Scientist: The target is a bacterial DUF2147 domain-containing protein.

Target sequence: MSVVATMPALGAGAGNIVGKWKTIDDETGEPKSIVAIYEQNGKYFGRVESLFRTPDQDQDPVCDQCAEDDPRRNQKVRGMEIIQNMAFTGERWEGGTILDPANGKIYKCEIWLENGDLKVRGYIFFLFRTQTWYQES

Starting nanobody, numbered sequentially along the chain: EVQLQESGGGLVQAGGSLRLSCAASGRTFSLASVGWFRQAPGKEREFVAEIDLDEGDTYYADSVKGRFTISRDNAKNTVYLQMNSLKPEDTAVYYCAALGGGSSMELYWGQGTQVTVSS

Predicted structure:
Amino acid sequence: MSVVATMPALGAGAGNIVGKWKTIDDETGEPKSIVAIYEQNGKYFGRVESLFRTPDQDQDPVCDQCAEDDPRRNQKVRGMEIIQNMAFTGERWEGGTILDPANGKIYKCEIWLENGDLKVRGYIFFLFRTQTWYQES
Amino acid sequence: EVQLQESGGGLVQAGGSLRLSCAASGRTFSLASVGWFRQAPGKEREFVAEIDLDEGDTYYADSVKGRFTISRDNAKNTVYLQMNSLKPEDTAVYYCAALGGGSSMELYWGQGTQVTVSS
């Protein structure tokens, strides 16, 4: 059990990604979810803690597009572990994956800190997309 | 949905130049990156070049650095691959690929365009 650090976030390669992060919908610019990142046995994981849904959206979605052999299939997105097995390499967290529960696809993942913000990069082959998640307060 | 259409392939002599185009249509405002891949007969598809549509950063395979340039024209929803100093080993089918953003990361492929470099 880690005690949350009280110091402000430092530059790349100095911080700790454990904590709660607000994710942003890239199309609308609005908050999409709160993801809690935690450590277990030297690896880092992320769980969807809450979702920001408009009244016309499914308020309690499941991952119905997850693969048949994925234990997350048809499980509720709220509470789901979408980031798995990330390892700190001295500068970045790598070697793990991120699941997109909307399409059920799993991407190789790279995570780092920039000026207190969390950068989350997903890969397909060599193509990638980087999102910025913001510290929840 | 995004559809990708490559064009500009053809036969060219070694040392020559060719410009490939990848025209995107559909929900193109959500694209995060566009890249070029190539596949020679009997080989696996390999990365050639990529442009990050958010920041404009470009990336290249070592085998093409200094010879190939990826660029974009946002007004035409088109990404280009300028290929200079072509070599016979550049002969391949070239594929455009795009990675979408928004609610999910979808990978879209074009149908490919043949580039043949003769000695």

Colleague: The structures are computed, so every effect on binding is a prediction rather than a measurement.

Scientist: What does S33Y do in the binder's CDR1?

Colleague: It ranks worse. Ser33 hydrogen-bonds to the backbone of target Phe128, whereas the tyrosine variant has no reliable modelled placement. The ring may be too large to sit so near that strand.

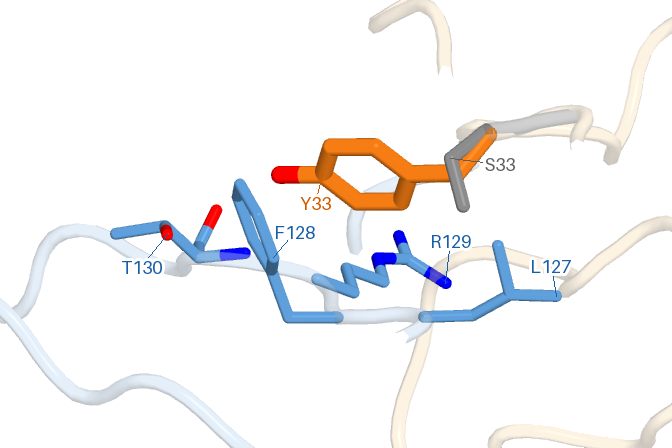
S33Y laid onto the starting pose near target Leu127, Phe128, Arg129 and Thr130, with the old side chain gray, the new one orange and the target blue. These views use one predicted model apiece and draw its polar contacts as dashes; the text follows the consensus of the predictions, so the two can differ.

Scientist: And S33T?

Colleague: That is a better predicted binder and becomes the template. Thr33 keeps the backbone hydrogen bond and also rests against target Phe128. Threonine retains serine's hydroxyl and adds just a methyl group, which plausibly improves the fit without crowding.

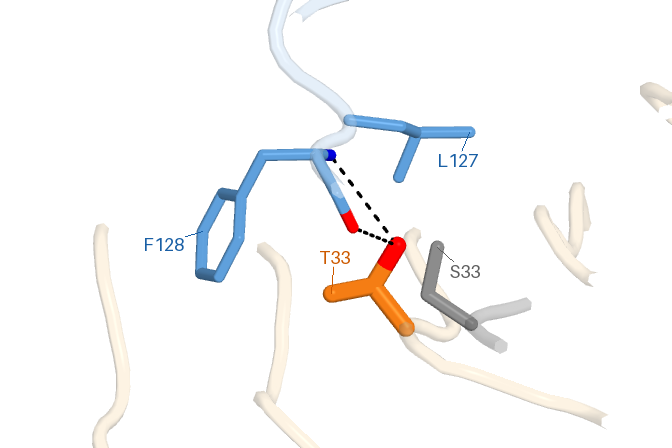
S33T beside target Leu127 and Phe128.

Scientist: How about D52G+G101D+S104R?

Colleague: It ranks far worse. In the template, Asp52 of CDR2 touches target Phe128. In CDR3, Gly101 hydrogen-bonds through its backbone to target Arg129, and Ser104 bonds to target Asn103. The variant has no dependable pose. Replacing glycine could restrict the loop, but the three effects can't be separated.

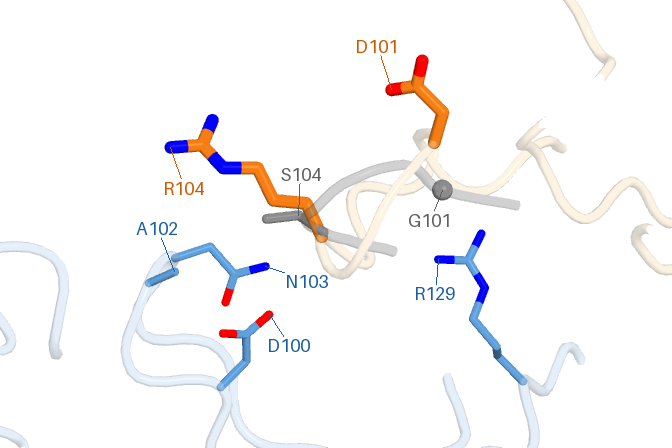
S104R and G101D near target Asp100, Ala102, Asn103 and Arg129.

Scientist: What happens with M105L+L107F, both in CDR3?

Colleague: The pair is expected to hurt badly. Binder Met105 lies against target Tyr107, Gly122, Ile124 and Arg129, while binder Leu107 meets target Phe125. Both replacements are hydrophobic, but leucine branches where methionine is flexible, and phenylalanine adds a rigid ring. With no trustworthy pose, it is unclear which matters.

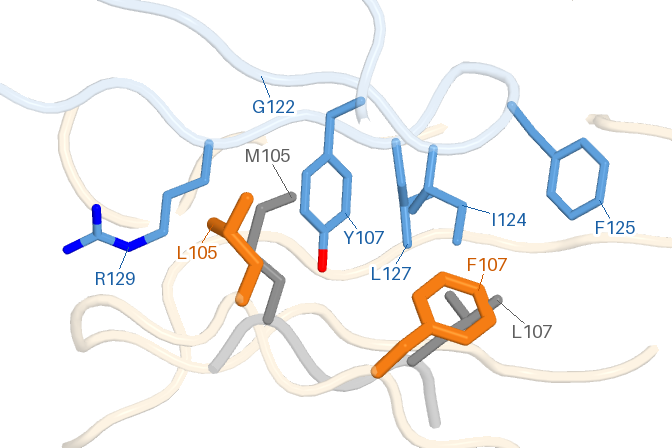
M105L and L107F with target Tyr107, Gly122, Ile124, Phe125, Leu127 and Arg129.

Scientist: What about T33A+D54S+G101K?

Colleague: That is a much poorer predicted binder, and its position on the target is uncertain. Alanine lacks the hydroxyl Thr33 offers target Phe128, and lysine at 101 could bring positive charge near target Arg129. Asp54 in CDR2 has no lasting contact to lose. The other two mutations are likelier causes, though neither is isolated.

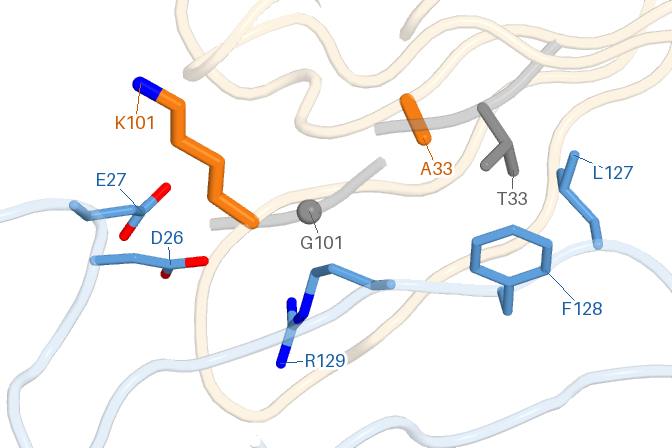
G101K and T33A near target Asp26, Glu27, Leu127, Phe128 and Arg129.

Scientist: Does S30Y in CDR1 change anything?

Colleague: It ranks about the same, so the template stays. Ser30 has no steady partner, while Tyr30 lies against target Glu27 and hydrogen-bonds to its backbone. These extra contacts bring no predicted gain, perhaps because that loop is exposed to water.

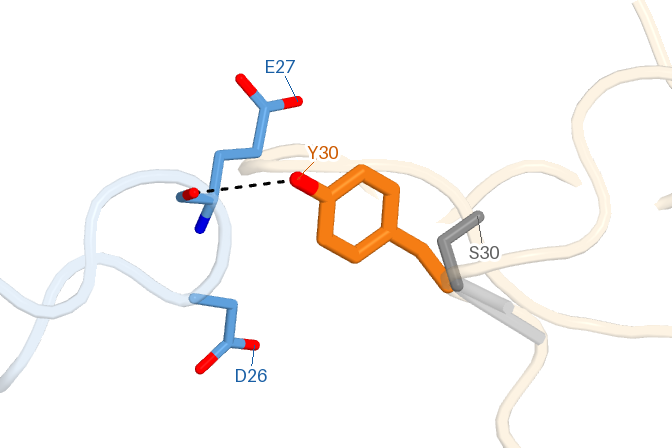
S30Y beside target Asp26 and Glu27.

Scientist: And S104H?

Colleague: It is expected to make little difference and isn't kept. Ser104's hydrogen bond to target Asn103 gives way to glancing contacts between histidine and target Asp100, Asn103 and Arg129. That bond appears dispensable.

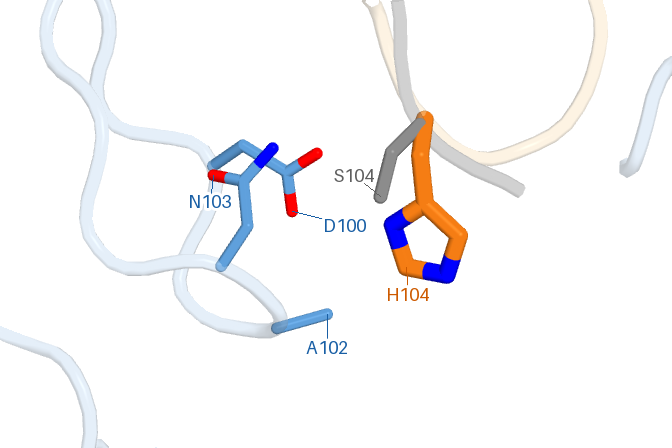
S104H near target Asp100, Ala102 and Asn103.

Scientist: How does E50L+M105L fare?

Colleague: It ranks better, and both mutations enter the template. In CDR2, Leu50 touches target Leu127 and Phe128 as Glu50 does, but without putting a charge against those nonpolar side chains. Leu105 keeps contact with target Tyr107 and Arg129, gives up Gly122 and Ile124, and gains backbone hydrogen bonds with Asp100, Asn103 and Tyr107. Binder Ser103 also bonds to target Asp25. Either mutation could supply the gain, but leucine at 105 is evidently tolerated here.

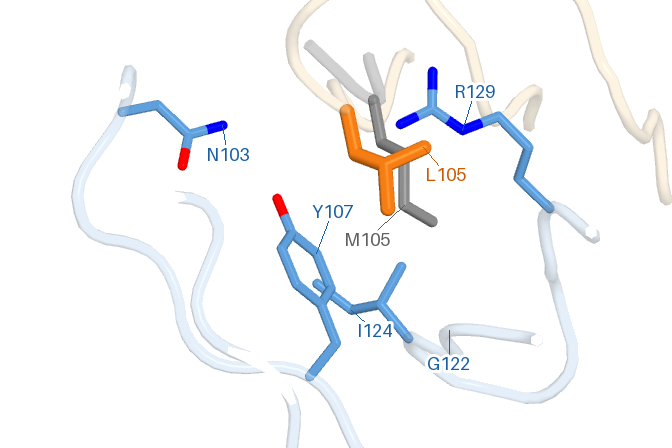
M105L among target Asn103, Tyr107, Gly122, Ile124 and Arg129.

Scientist: What does F29T+T33S+Y59V do to that template?

Colleague: It makes a far poorer predicted binder. In CDR1, Thr29 loses phenylalanine's faint contact with target Glu27, and Ser33 keeps the hydrogen bond to target Phe128 but loses threonine's packing. In CDR2, Val59 falls short of Phe128, which Tyr59 reaches. Binder Gly102 gains a backbone bond with Glu27, and Ser103 loses its bond to Asp25. Thinner coverage of Phe128 may contribute, consistent with threonine outranking serine earlier.

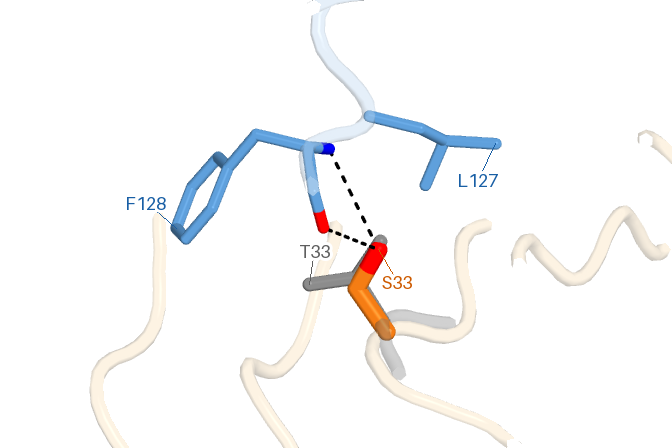
T33S beside target Leu127 and Phe128.

Scientist: And D52S+L105F+E106I?

Colleague: That combination ranks far worse. Ser52 still touches target Phe128. Phe105 adds contact with target Gly122 but loses the backbone bond with Asn103, and isoleucine removes the salt bridge from binder Glu106 to target Lys105. The bond to target Asp25 goes too, while binder Phe29 gains contact with target Glu27 and Ser104 a backbone bond with Arg129. The lost charge pair or the bulkier ring could be responsible.

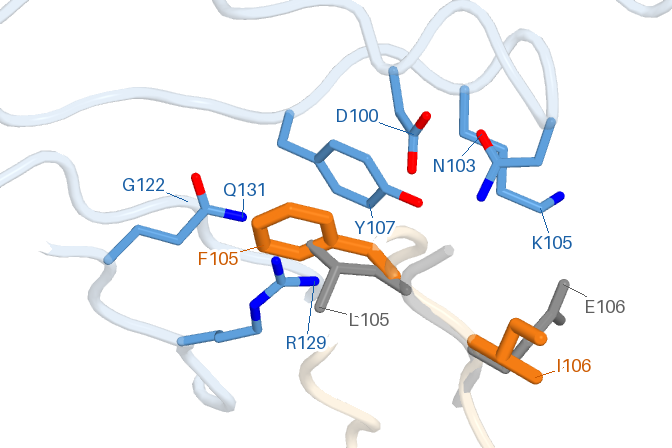
L105F and E106I with target Asp100, Asn103, Lys105, Tyr107, Gly122, Arg129 and Gln131.

Scientist: What about L107F alone?

Colleague: It is expected to hurt considerably. Binder Leu107 sits against target Ile124 and Phe125. Phenylalanine keeps both and reaches Leu127, and framework Phe37 gains contact with target Phe126, although Ser103 again loses Asp25. The contacts don't readily explain so large a drop. The ring may fit this hydrophobic patch less comfortably than leucine.

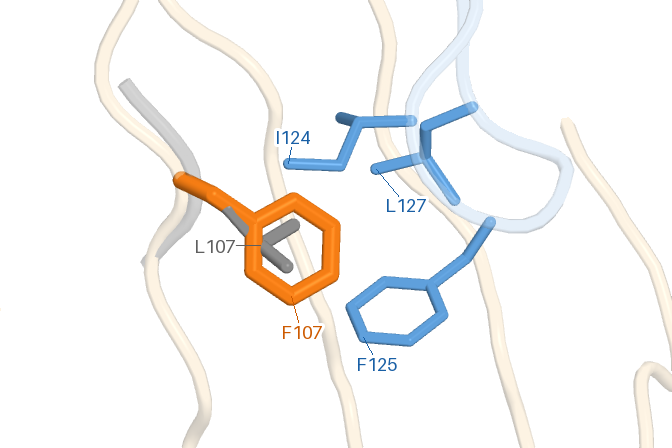
L107F against target Ile124, Phe125 and Leu127.

Scientist: How does Y59V+G102L+S104H compare?

Colleague: It is a better predicted binder, and all three carry into the template. Val59 gives up target Phe128. Leu102 trades glycine's backbone bond with target Arg129 for contact with Glu27, and binder Gly101 takes up bonding to Arg129. His104 shifts from serine's partner, target Asn103, to lie against Asp100 and hydrogen-bond with it, a natural pairing of histidine and carboxylate. Binder Thr33 also gains target Leu127, while Leu105 regains Gly122 and loses its backbone bond with Tyr107.

No single mutation earns the credit, and S104H alone was neutral on an earlier template. The Asp25 bond and Tyr59 are both lost here, so neither seems essential.

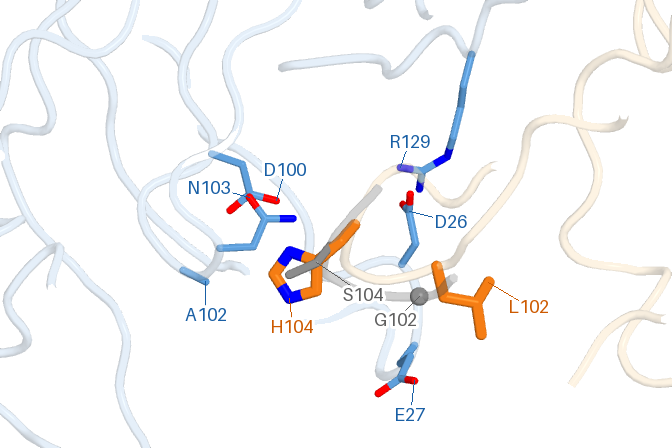
S104H and G102L near target Asp26, Glu27, Asp100, Ala102, Asn103 and Arg129.

Scientist: What comes of S30Y+V59Q+L107F?

Colleague: The variant ranks far worse. Tyr30 only grazes target Glu27 and Gln59 only brushes Phe128, where their predecessors have no steady contact. Phe107 again adds target Leu127 to Ile124 and Phe125. Given its earlier result alone, L107F is the likeliest cause.

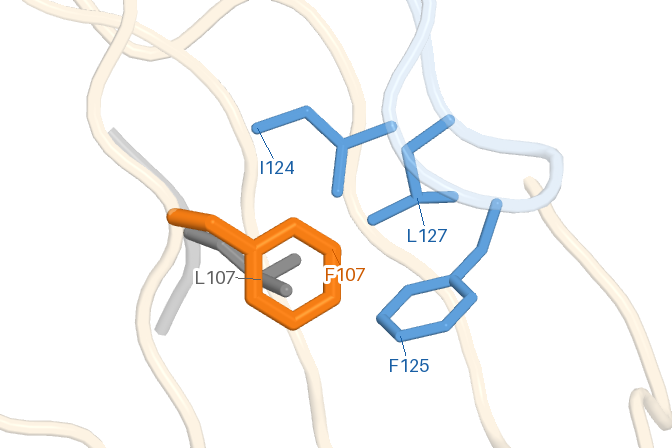
L107F beside target Ile124, Phe125 and Leu127.

Scientist: And D57N+L102G+L107F?

Colleague: That is a much poorer predicted binder. Position 57 in CDR2 makes no lasting contact either way. Gly102 exchanges leucine's contact with target Glu27 for a backbone bond with Arg129, and Phe107 again reaches Leu127. Binder His104 loses its bond to target Asp100, and Leu105 leaves Gly122. Binder Phe29 now touches Glu27, and Ser103 and Leu105 gain backbone bonds with target Lys32 and Asp100, respectively. CDR3 seems to settle differently, and the new contacts don't compensate.

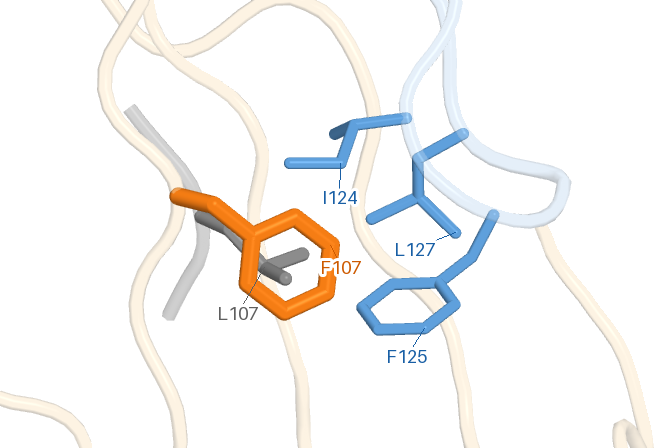
L107F with target Ile124, Phe125 and Leu127.

Scientist: What about just L102G+L107F?

Colleague: It too is expected to hurt greatly, so the template stands. It replaces the leucines touching target Glu27 and the Ile124 and Phe125 patch, and no convincing pose emerges. The drop therefore doesn't need D57N, though L102G's share remains unknown.

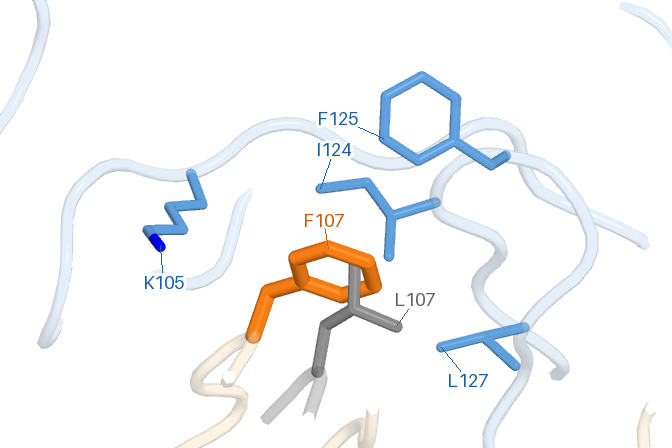
L107F near target Lys105, Ile124, Phe125 and Leu127.

Scientist: Which design is best overall?

Colleague: The template carrying S33T+E50L+Y59V+G102L+S104H+M105L. It ranks far better than the start, with moderate confidence in its predicted interface.

Its sequence is: EVQLQESGGGLVQAGGSLRLSCAASGRTFSLATVGWFRQAPGKEREFVALIDLDEGDTVYADSVKGRFTISRDNAKNTVYLQMNSLKPEDTAVYYCAALGGLSHLELYWGQGTQVTVSS

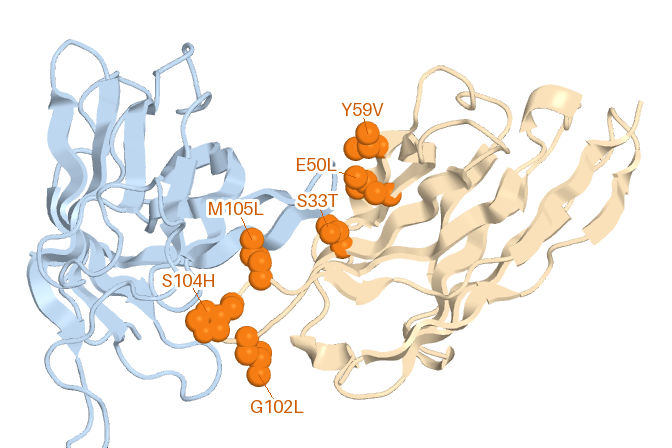
The final complex, with the target pale blue, the binder pale orange and side chains that differ from the start as orange spheres.

Scientist: So what does this target want from a binder?

Colleague: The predictions favor nonpolar coverage of the target's stretch from Ile124 to Phe128. Framework Phe37 and Phe47 supply aromatic rings, and leucines at binder positions 50, 99 and 107 supply aliphatic surface, with Asp52 also touching Phe128. Position 33 favors threonine, which is small and both packs and hydrogen-bonds to the target backbone.

Around target Arg129, the best design uses small Ala32, the backbone of Gly101, and Leu105, which also meets target Tyr107. Binder Leu102 contacts target Glu27 and His104 bonds to target Asp100, though their benefit appears only in combination.

The clearest things to avoid are tyrosine at binder position 33 and phenylalanine at 107. Charged residues at 101 and removal of Glu106 are suspect, but appear only alongside other mutations. Extra contacts alone don't guarantee a better predicted binder.